Interviewer: This site on bacterial shikimate kinase mixes aromatic and aliphatic side chains with charged ones, so a binder has to cover greasy surface without stranding polar groups away from water. Our binder is a nanobody, numbered sequentially along its chain.

The target is: MPKQKLIIIAGSPCVGKTTVSQKLYTSYENSAYFDGDWAWCVNPFSVDDPRLRNGDKTMSFALSTYLNSGFDYVFFSSVVVVDKTIREAILKDITAKDYSVIGITLTCSEETLCERHKKRGDANECSFFWLHLKPHEGDYVINTDHKSVQKIVDEIKVIVDSL

The starting nanobody is: QVQLVESGGGLVQPGGSLRLSCAASGFDFEYHTMNWVRQPPGKGLEWVSGISFYESSAVYADSVEGRFTIIRDNDKKMVYLQMTSLKTEDTAVYYCAKDSFRFAFLSDSGIKHEGQGTQVTVSS

Co-folded model of the target and the binder:
Amino acid sequence: MPKQKLIIIAGSPCVGKTTVSQKLYTSYENSAYFDGDWAWCVNPFSVDDPRLRNGDKTMSFALSTYLNSGFDYVFFSSVVVVDKTIREAILKDITAKDYSVIGITLTCSEETLCERHKKRGDANECSFFWLHLKPHEGDYVINTDHKSVQKIVDEIKVIVDSL
Amino acid sequence: QVQLVESGGGLVQPGGSLRLSCAASGFDFEYHTMNWVRQPPGKGLEWVSGISFYESSAVYADSVEGRFTIIRDNDKKMVYLQMTSLKTEDTAVYYCAKDSFRFAFLSDSGIKHEGQGTQVTVSS
């Protein structure tokens, strides 16, 4: 009776969460992936729109759906789950039972983040706020500086497979 | 209407200290991350420091860590930047900025400054 695993991939924008997560979930049989950052795809978008706070409920519902559907590995990526309070609120509202949580925070140097940010357009507006938040207690922290996507995936697989 | 009013800048010598203030109004201040950003002469904006509404979650750019302290007062709707051991490279216009903590990942333009800023000049 294998225990289901919820694997959280947290990190700053531009740290590579989506690319890593997409490669990671396809390397596991009977897996699902939810990119939590899609909860904010609304039009018009405004950071002041109070309805955007419902995105946490969308994330909890999606994760509950996959866990209750019997996927052995559920991968979940989001920027907002770097924050302890947001992560704990999302996890509290998951309706599934008897699963384990593996938290992973991807990080890099300020220099690396700015380089990745420049490729999008404006390097002079790099924000390091999410990068410098303390990783959630118990997370495995993986530095992505000078690593290929496959190497990062392999490091995560070692963690996931050992637990 | 969101309003952010910066003050406390001035001319100081290297090694000196200043305390910047930002008065905030027009939004639910206690539910937003507040930031200091700066614009050095002839350059774009640089993020300096941020403080979440949890107050214990202050974060700093590597270039200022250990020298600057960000403080917020939710009752007064104020954010401060205590600067010490100032260097010539700290010369800039300083702005406070409202950041939507929960949604900032949607673009780096999610950190907006609305005020005129306050000039800090560090010169011998």

What kind of evidence do we have?

Designer: Every structure and binding outcome here is a computer prediction, not a measurement.

Interviewer: What does S100G do, in the binder's CDR3 loop?

Designer: Predicted binding is about unchanged. Ser100 rests against target Val47 and glycine gives that up, so the contact seems to matter little. The starting design remains the current lead.

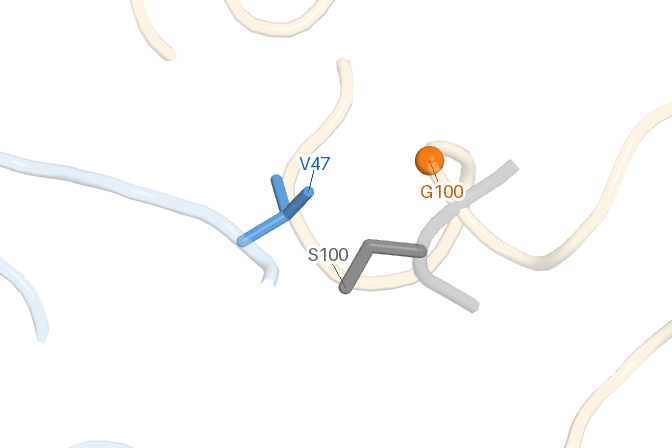
S100G beside target Val47, with the old side chain gray, the new one orange and target residues blue. Only one of the repeated predictions is pictured each time, with dashes for its possible hydrogen bonds; only those that persist from model to model count as bonds in the text.

Interviewer: What about H32Y and T33I in CDR1, together with F101Y in CDR3?

Designer: The modelled interaction gets much stronger, and all three are carried forward. Where His32 only grazed target Asp48, Tyr32 hydrogen-bonds to it and lies against Val47. Ile33 keeps threonine's contact with target Phe129 and adds Trp130. Phe101 hardly reached target Trp130, whereas Tyr101 fits against Pro13, His117, Cys126, Ser127 and Trp130, with a hydrogen bond to His117. Added packing and hydrogen bonding probably help, but the binder also shifts, and no single replacement can take the credit.

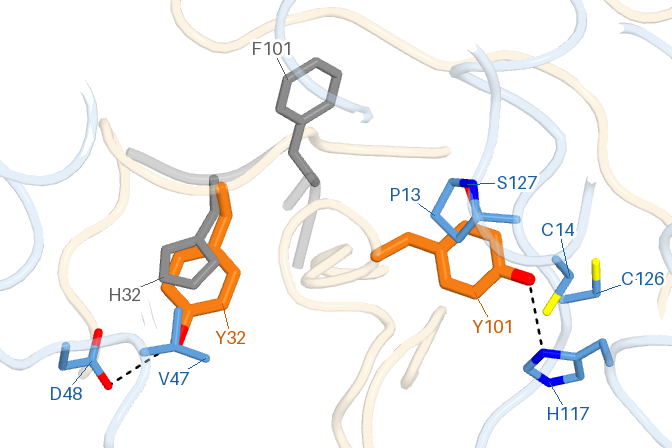
F101Y and H32Y with target Pro13, Val47, Asp48 and His117.

Interviewer: And Y101I?

Designer: Predicted binding is reduced, so tyrosine stays. Of its target partners, isoleucine keeps only Trp130, and the His117 hydrogen bond goes. The branched side chain probably lacks the reach and polar tip needed here.

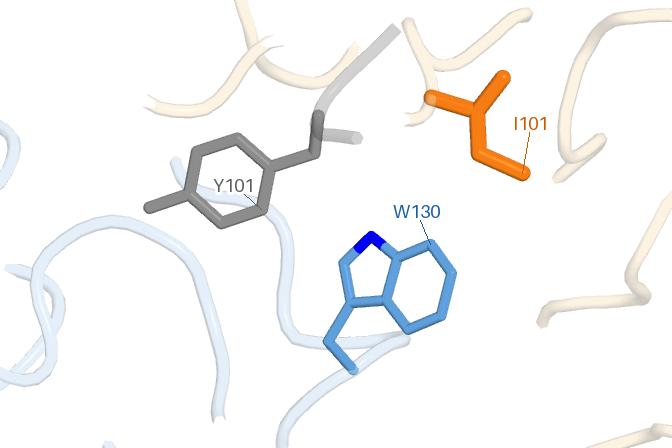
Y101I beside target Trp130.

Interviewer: How does G50F fare, at the base of CDR2?

Designer: It is expected to hurt badly. Gly50 sits just within reach of target Phe129, and with phenylalanine there is no reliable bound arrangement. There may be no room for a ring.

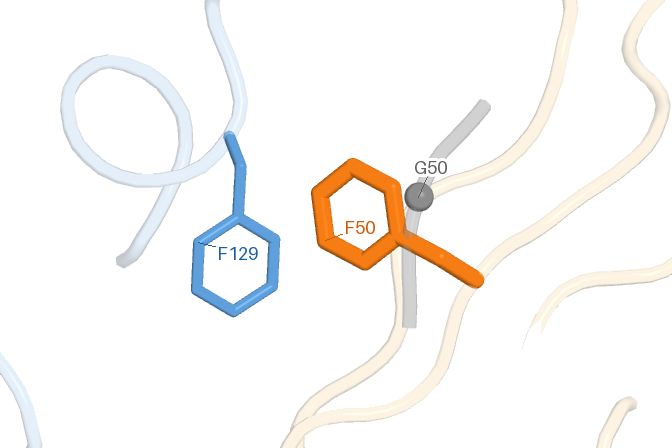
G50F beside target Phe129.

Interviewer: What about Y54K, further along CDR2?

Designer: The predicted effect is neutral, and Tyr54 stays. It leans on target Ile86, while lysine finds no lasting partner, so that contact appears dispensable.

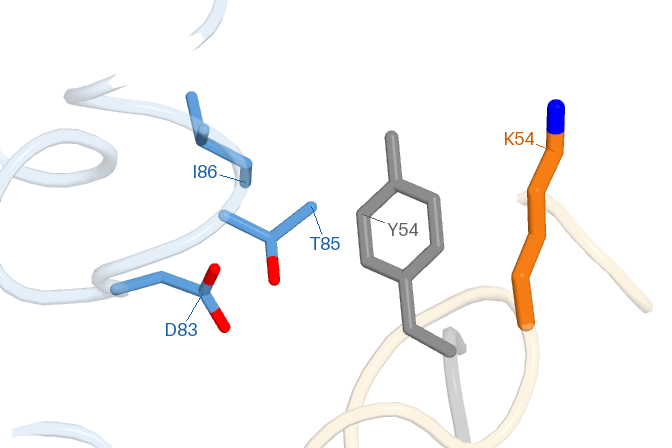
Y54K with target Asp83, Thr85 and Ile86.

Interviewer: Back in CDR3, what does S107G do?

Designer: Predicted binding is essentially unchanged, so serine remains. Its backbone hydrogen bond with target Ala123 gives way to glancing contact with that loop. A salt bridge gained between binder Arg102 and target Asp56 may compensate.

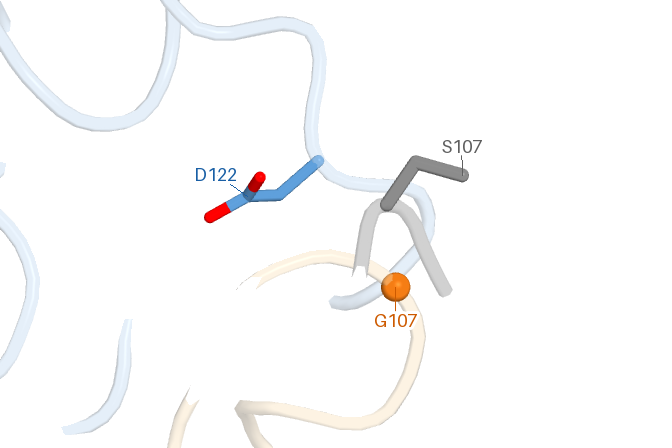
S107G beside target Asp122.

Interviewer: And R102Y?

Designer: The modelled interaction stays about level. In the current lead, Arg102 lies against target Val80 and Trp130. Tyrosine keeps both and adds Val79, so in this pose either seems able to supply the packing. Arginine is retained.

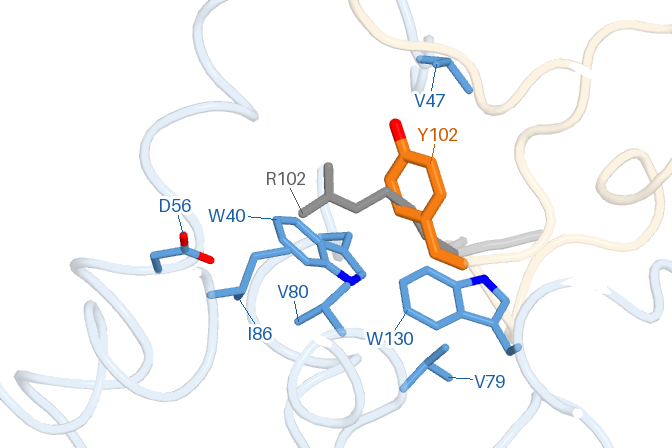
R102Y with target Val79, Val80 and Trp130.

Interviewer: What happens with L106S, in the same loop?

Designer: Predicted binding is improved, making this the current lead. Leucine touched target Phe45, while serine has no consistent partner, so the local contacts don't explain the gain. The binder repositions: its Phe53 meets target Trp130, its Tyr60 backbone hydrogen-bonds to target His132, and its Tyr101 bonds to the backbone of target Val47. Binder Tyr32 loses its hold on target Val47 and Asp48. Removing leucine's bulk may allow this different fit.

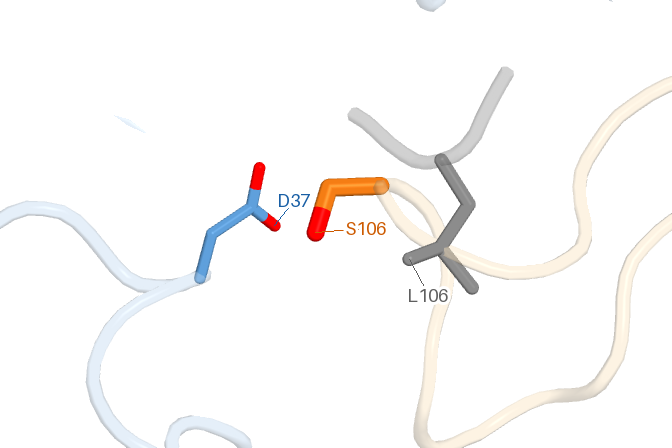
L106S beside target Asp37.

Interviewer: How about F103Y?

Designer: It leaves predicted binding much the same, and Phe103 stays. Both rings contact target Leu52 and Arg53, while a backbone hydrogen bond to target Trp40 is exchanged for packing. The hydroxyl seems to add nothing useful.

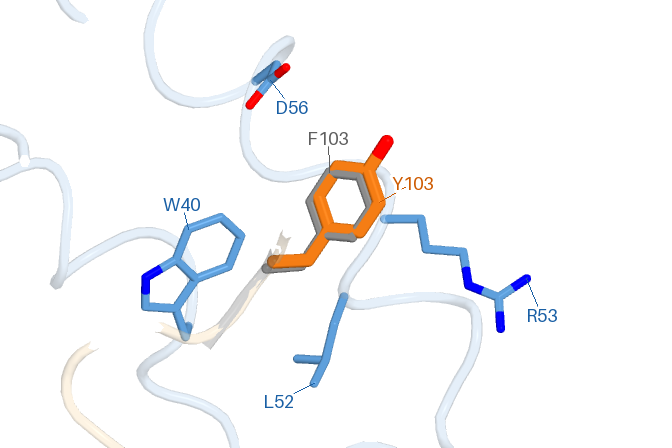
F103Y with target Trp40, Leu52, Arg53 and Asp56.

Interviewer: And next door, A104G?

Designer: The predicted effect is positive, so glycine joins the current lead. Alanine sat against target Phe45, whereas glycine only skims Asp37, Trp40 and Phe45. Binder Phe105 leaves target Val79, Val80 and Trp130 and gains Asp37. Glycine's backbone freedom plausibly lets the loop settle differently.

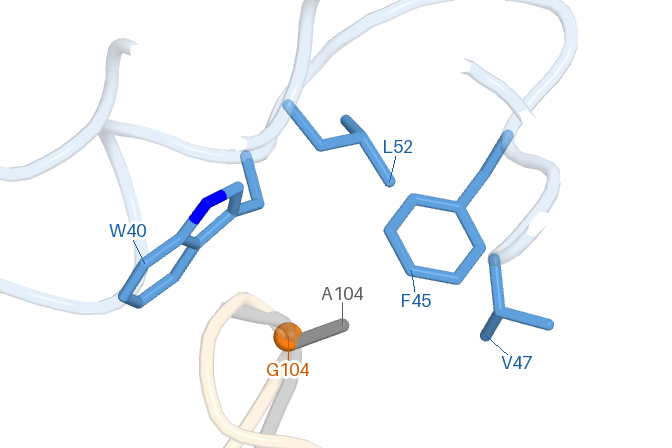
A104G with target Trp40, Phe45, Val47 and Leu52.

Interviewer: What does R102I do?

Designer: This variant is expected to be a weaker binder. Arg102 now forms a salt bridge with target Asp56 and touches Ile86. Isoleucine trades both for target Trp130, and the pose moves. Losing the charge pair is a likely cost, one that the earlier tyrosine trial did not face.

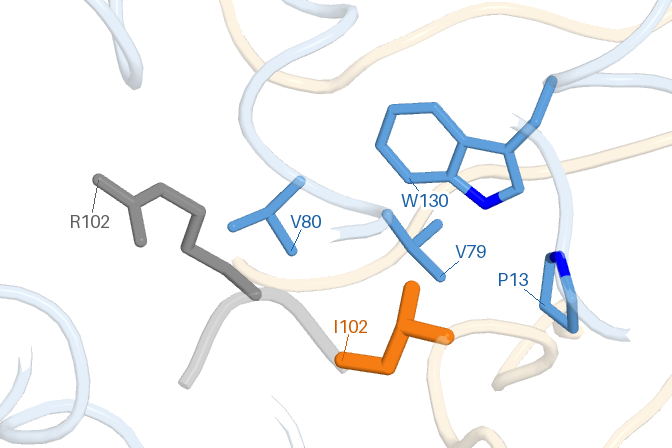
R102I with target Pro13, Val79, Val80 and Trp130.

Interviewer: And I51L, in CDR2?

Designer: The modelled interaction gets weaker. Either side chain merely brushes target Phe129, so direct contacts offer no explanation. The effect may be indirect, since binder Phe53 loses target Trp130 and binder Tyr101 loses target Val47, although binder Tyr32 regains its earlier partners.

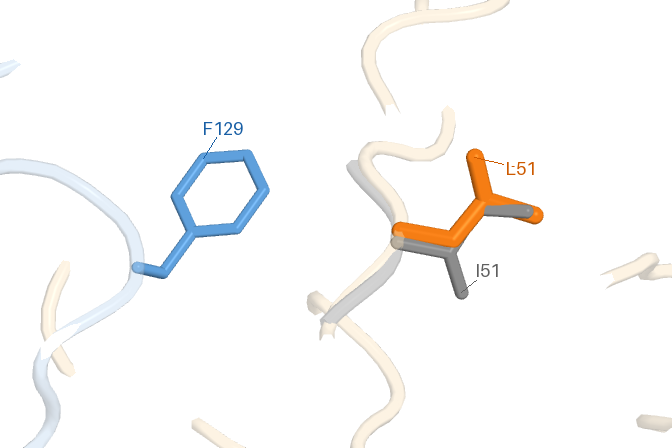
I51L beside target Phe129.

Interviewer: What about I33F, V59L and R102E together?

Designer: Predicted binding is sharply reduced, and no credible complex emerges. In the current lead, Ile33 covers target Phe129 and Trp130, and Val59 covers target Phe129, His132 and Leu133. Larger side chains could crowd that helix, and glutamate could repel target Asp56, but this trial cannot separate the causes.

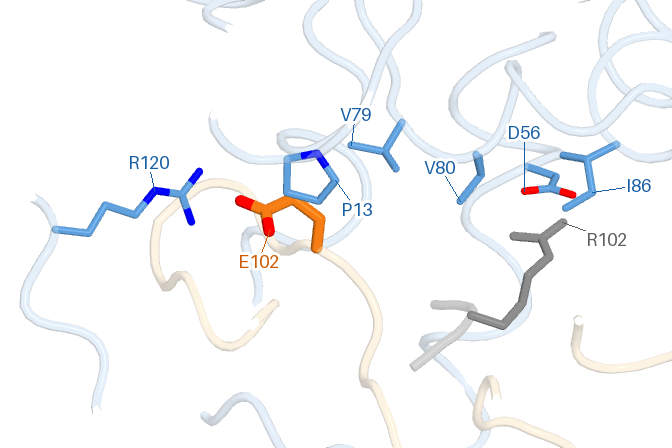
R102E with target Asp56, Val80, Ile86 and Arg120.

Interviewer: How does S106Q fare?

Designer: The predicted effect is strongly negative. In the current lead, Ser106 has come to rest against target Pro13, and hydrogen-bonds to target Asp37 through both backbone and side chain. Glutamine loses these and touches target Phe45, as leucine did. Both longer residues fare worse than serine, which suggests that small size matters and polarity alone is not enough.

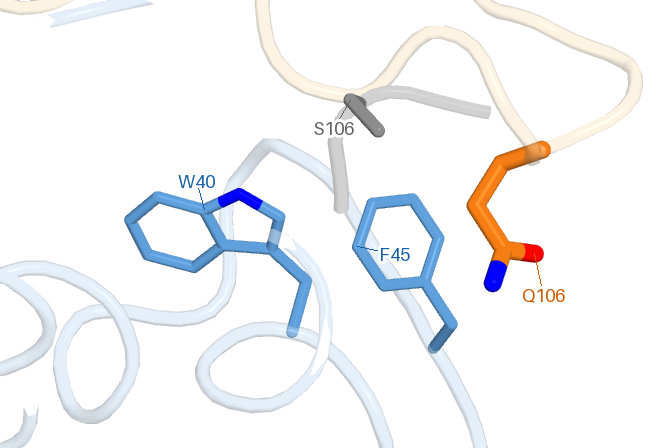
S106Q with target Trp40 and Phe45.

Interviewer: And the combination of Y32W, G50E and F53Y?

Designer: It is expected to be a far weaker binder, with no dependable pose. Beforehand, Tyr32 and Gly50 only graze target Val47 and Phe129 respectively, while Phe53 sits against target Ile86 and Trp130. Crowding at binder position 50 would fit the G50F result, but either ring replacement could also contribute.

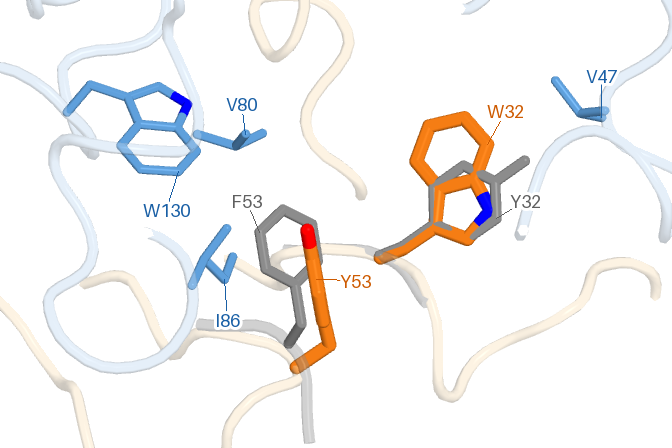
F53Y and Y32W with target Val47, Val80, Ile86 and Trp130.

Interviewer: What does S107H do?

Designer: It is expected to hurt. Serine lies loosely near target Asp37, Arg120 and Asp122. Histidine gains a hydrogen bond to Asp122, but binder Phe53 loses target Ile86. The new bond may not repay the lost packing.

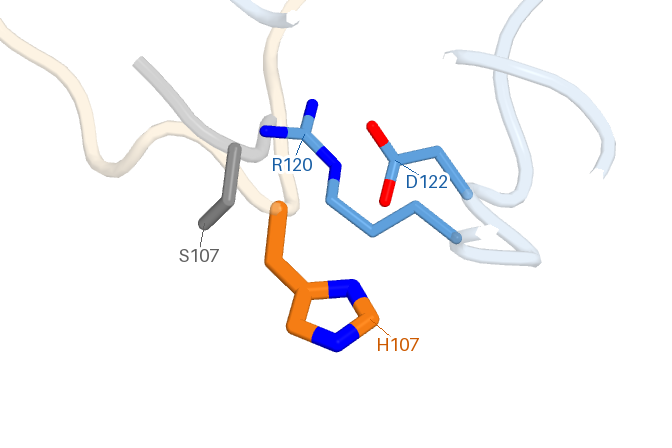
S107H with target Arg120 and Asp122.

Interviewer: How about Y31Q, Y101A and G110A together?

Designer: Predicted binding is reduced. Gln31 still touches target Arg53 and Ala101 still touches target Val47, but the hydrogen bonds both tyrosines made there disappear. Ala110 contacts target Asn124, which glycine only skimmed. The lost bonds are a plausible cause, though no replacement is isolated.

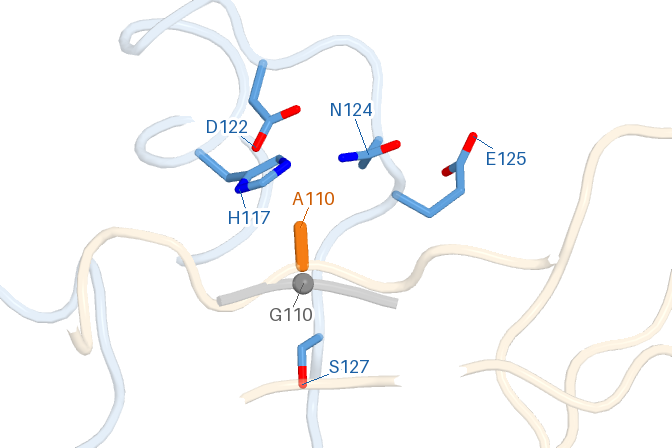
G110A with target His117, Asn124, Glu125 and Ser127.

Interviewer: And Y101V on its own?

Designer: The modelled interaction weakens. Valine contacts target Pro13, Val79 and Trp130 instead of hydrogen-bonding to the Val47 backbone, and binder Phe53 loses target Ile86 and Trp130. As with isoleucine, hydrophobic contact seems a poor substitute for a long ring with a hydroxyl.

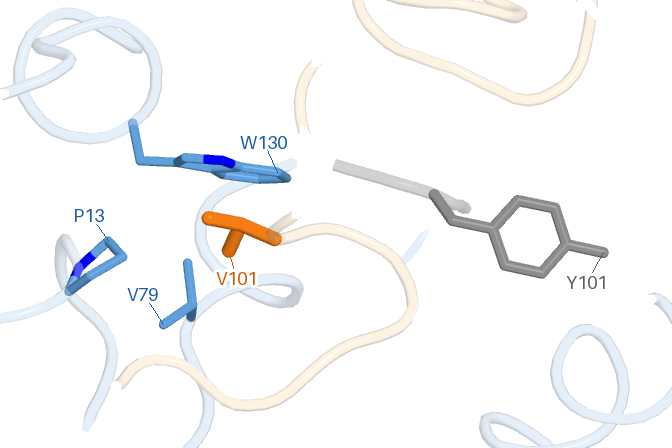
Y101V with target Pro13, Val79 and Trp130.

Interviewer: Which design comes out best overall?

Designer: The one carrying H32Y, T33I, F101Y, A104G and L106S. It is expected to be a much stronger binder than the start, and its interface is modelled with confidence.

Its sequence is: QVQLVESGGGLVQPGGSLRLSCAASGFDFEYYIMNWVRQPPGKGLEWVSGISFYESSAVYADSVEGRFTIIRDNDKKMVYLQMTSLKTEDTAVYYCAKDSYRFGFSSDSGIKHEGQGTQVTVSS

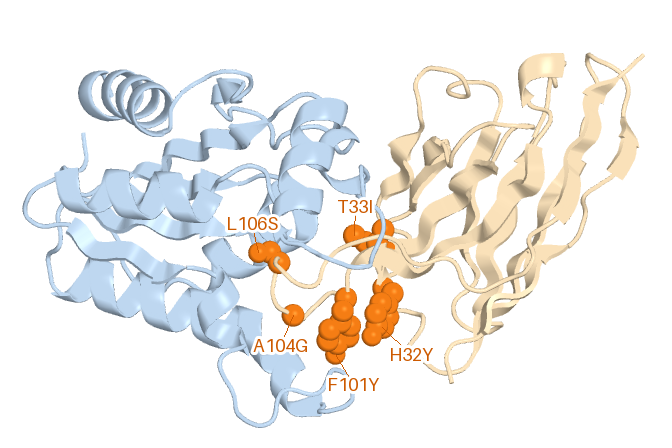
The whole final complex, with the target pale blue, the binder pale orange and side chains that differ from the start as orange spheres.

Interviewer: So what does this target want from a binder?

Designer: The predictions favor hydrophobic cover for its aromatic patches. Binder Ile33, Trp47, Phe53 and Val59 cover the target stretch from Phe128 to Leu133, while rings at binder positions 103 and 105 meet the surface around target Trp40. They also favor well-placed polar partners: tyrosine at 101 for the target's Val47 backbone, arginine at 102 for its Asp56, and a small serine at 106 for its Asp37, with flexible glycine at 104. Binder Asp28 and Tyr31 pair with target Arg53.

In the binder, the predictions argue against bulk at 50, leucine at 51, branched aliphatic residues at 101 or 102, longer side chains at 106 and histidine at 107. They favor the fit of the whole loop over any one added contact.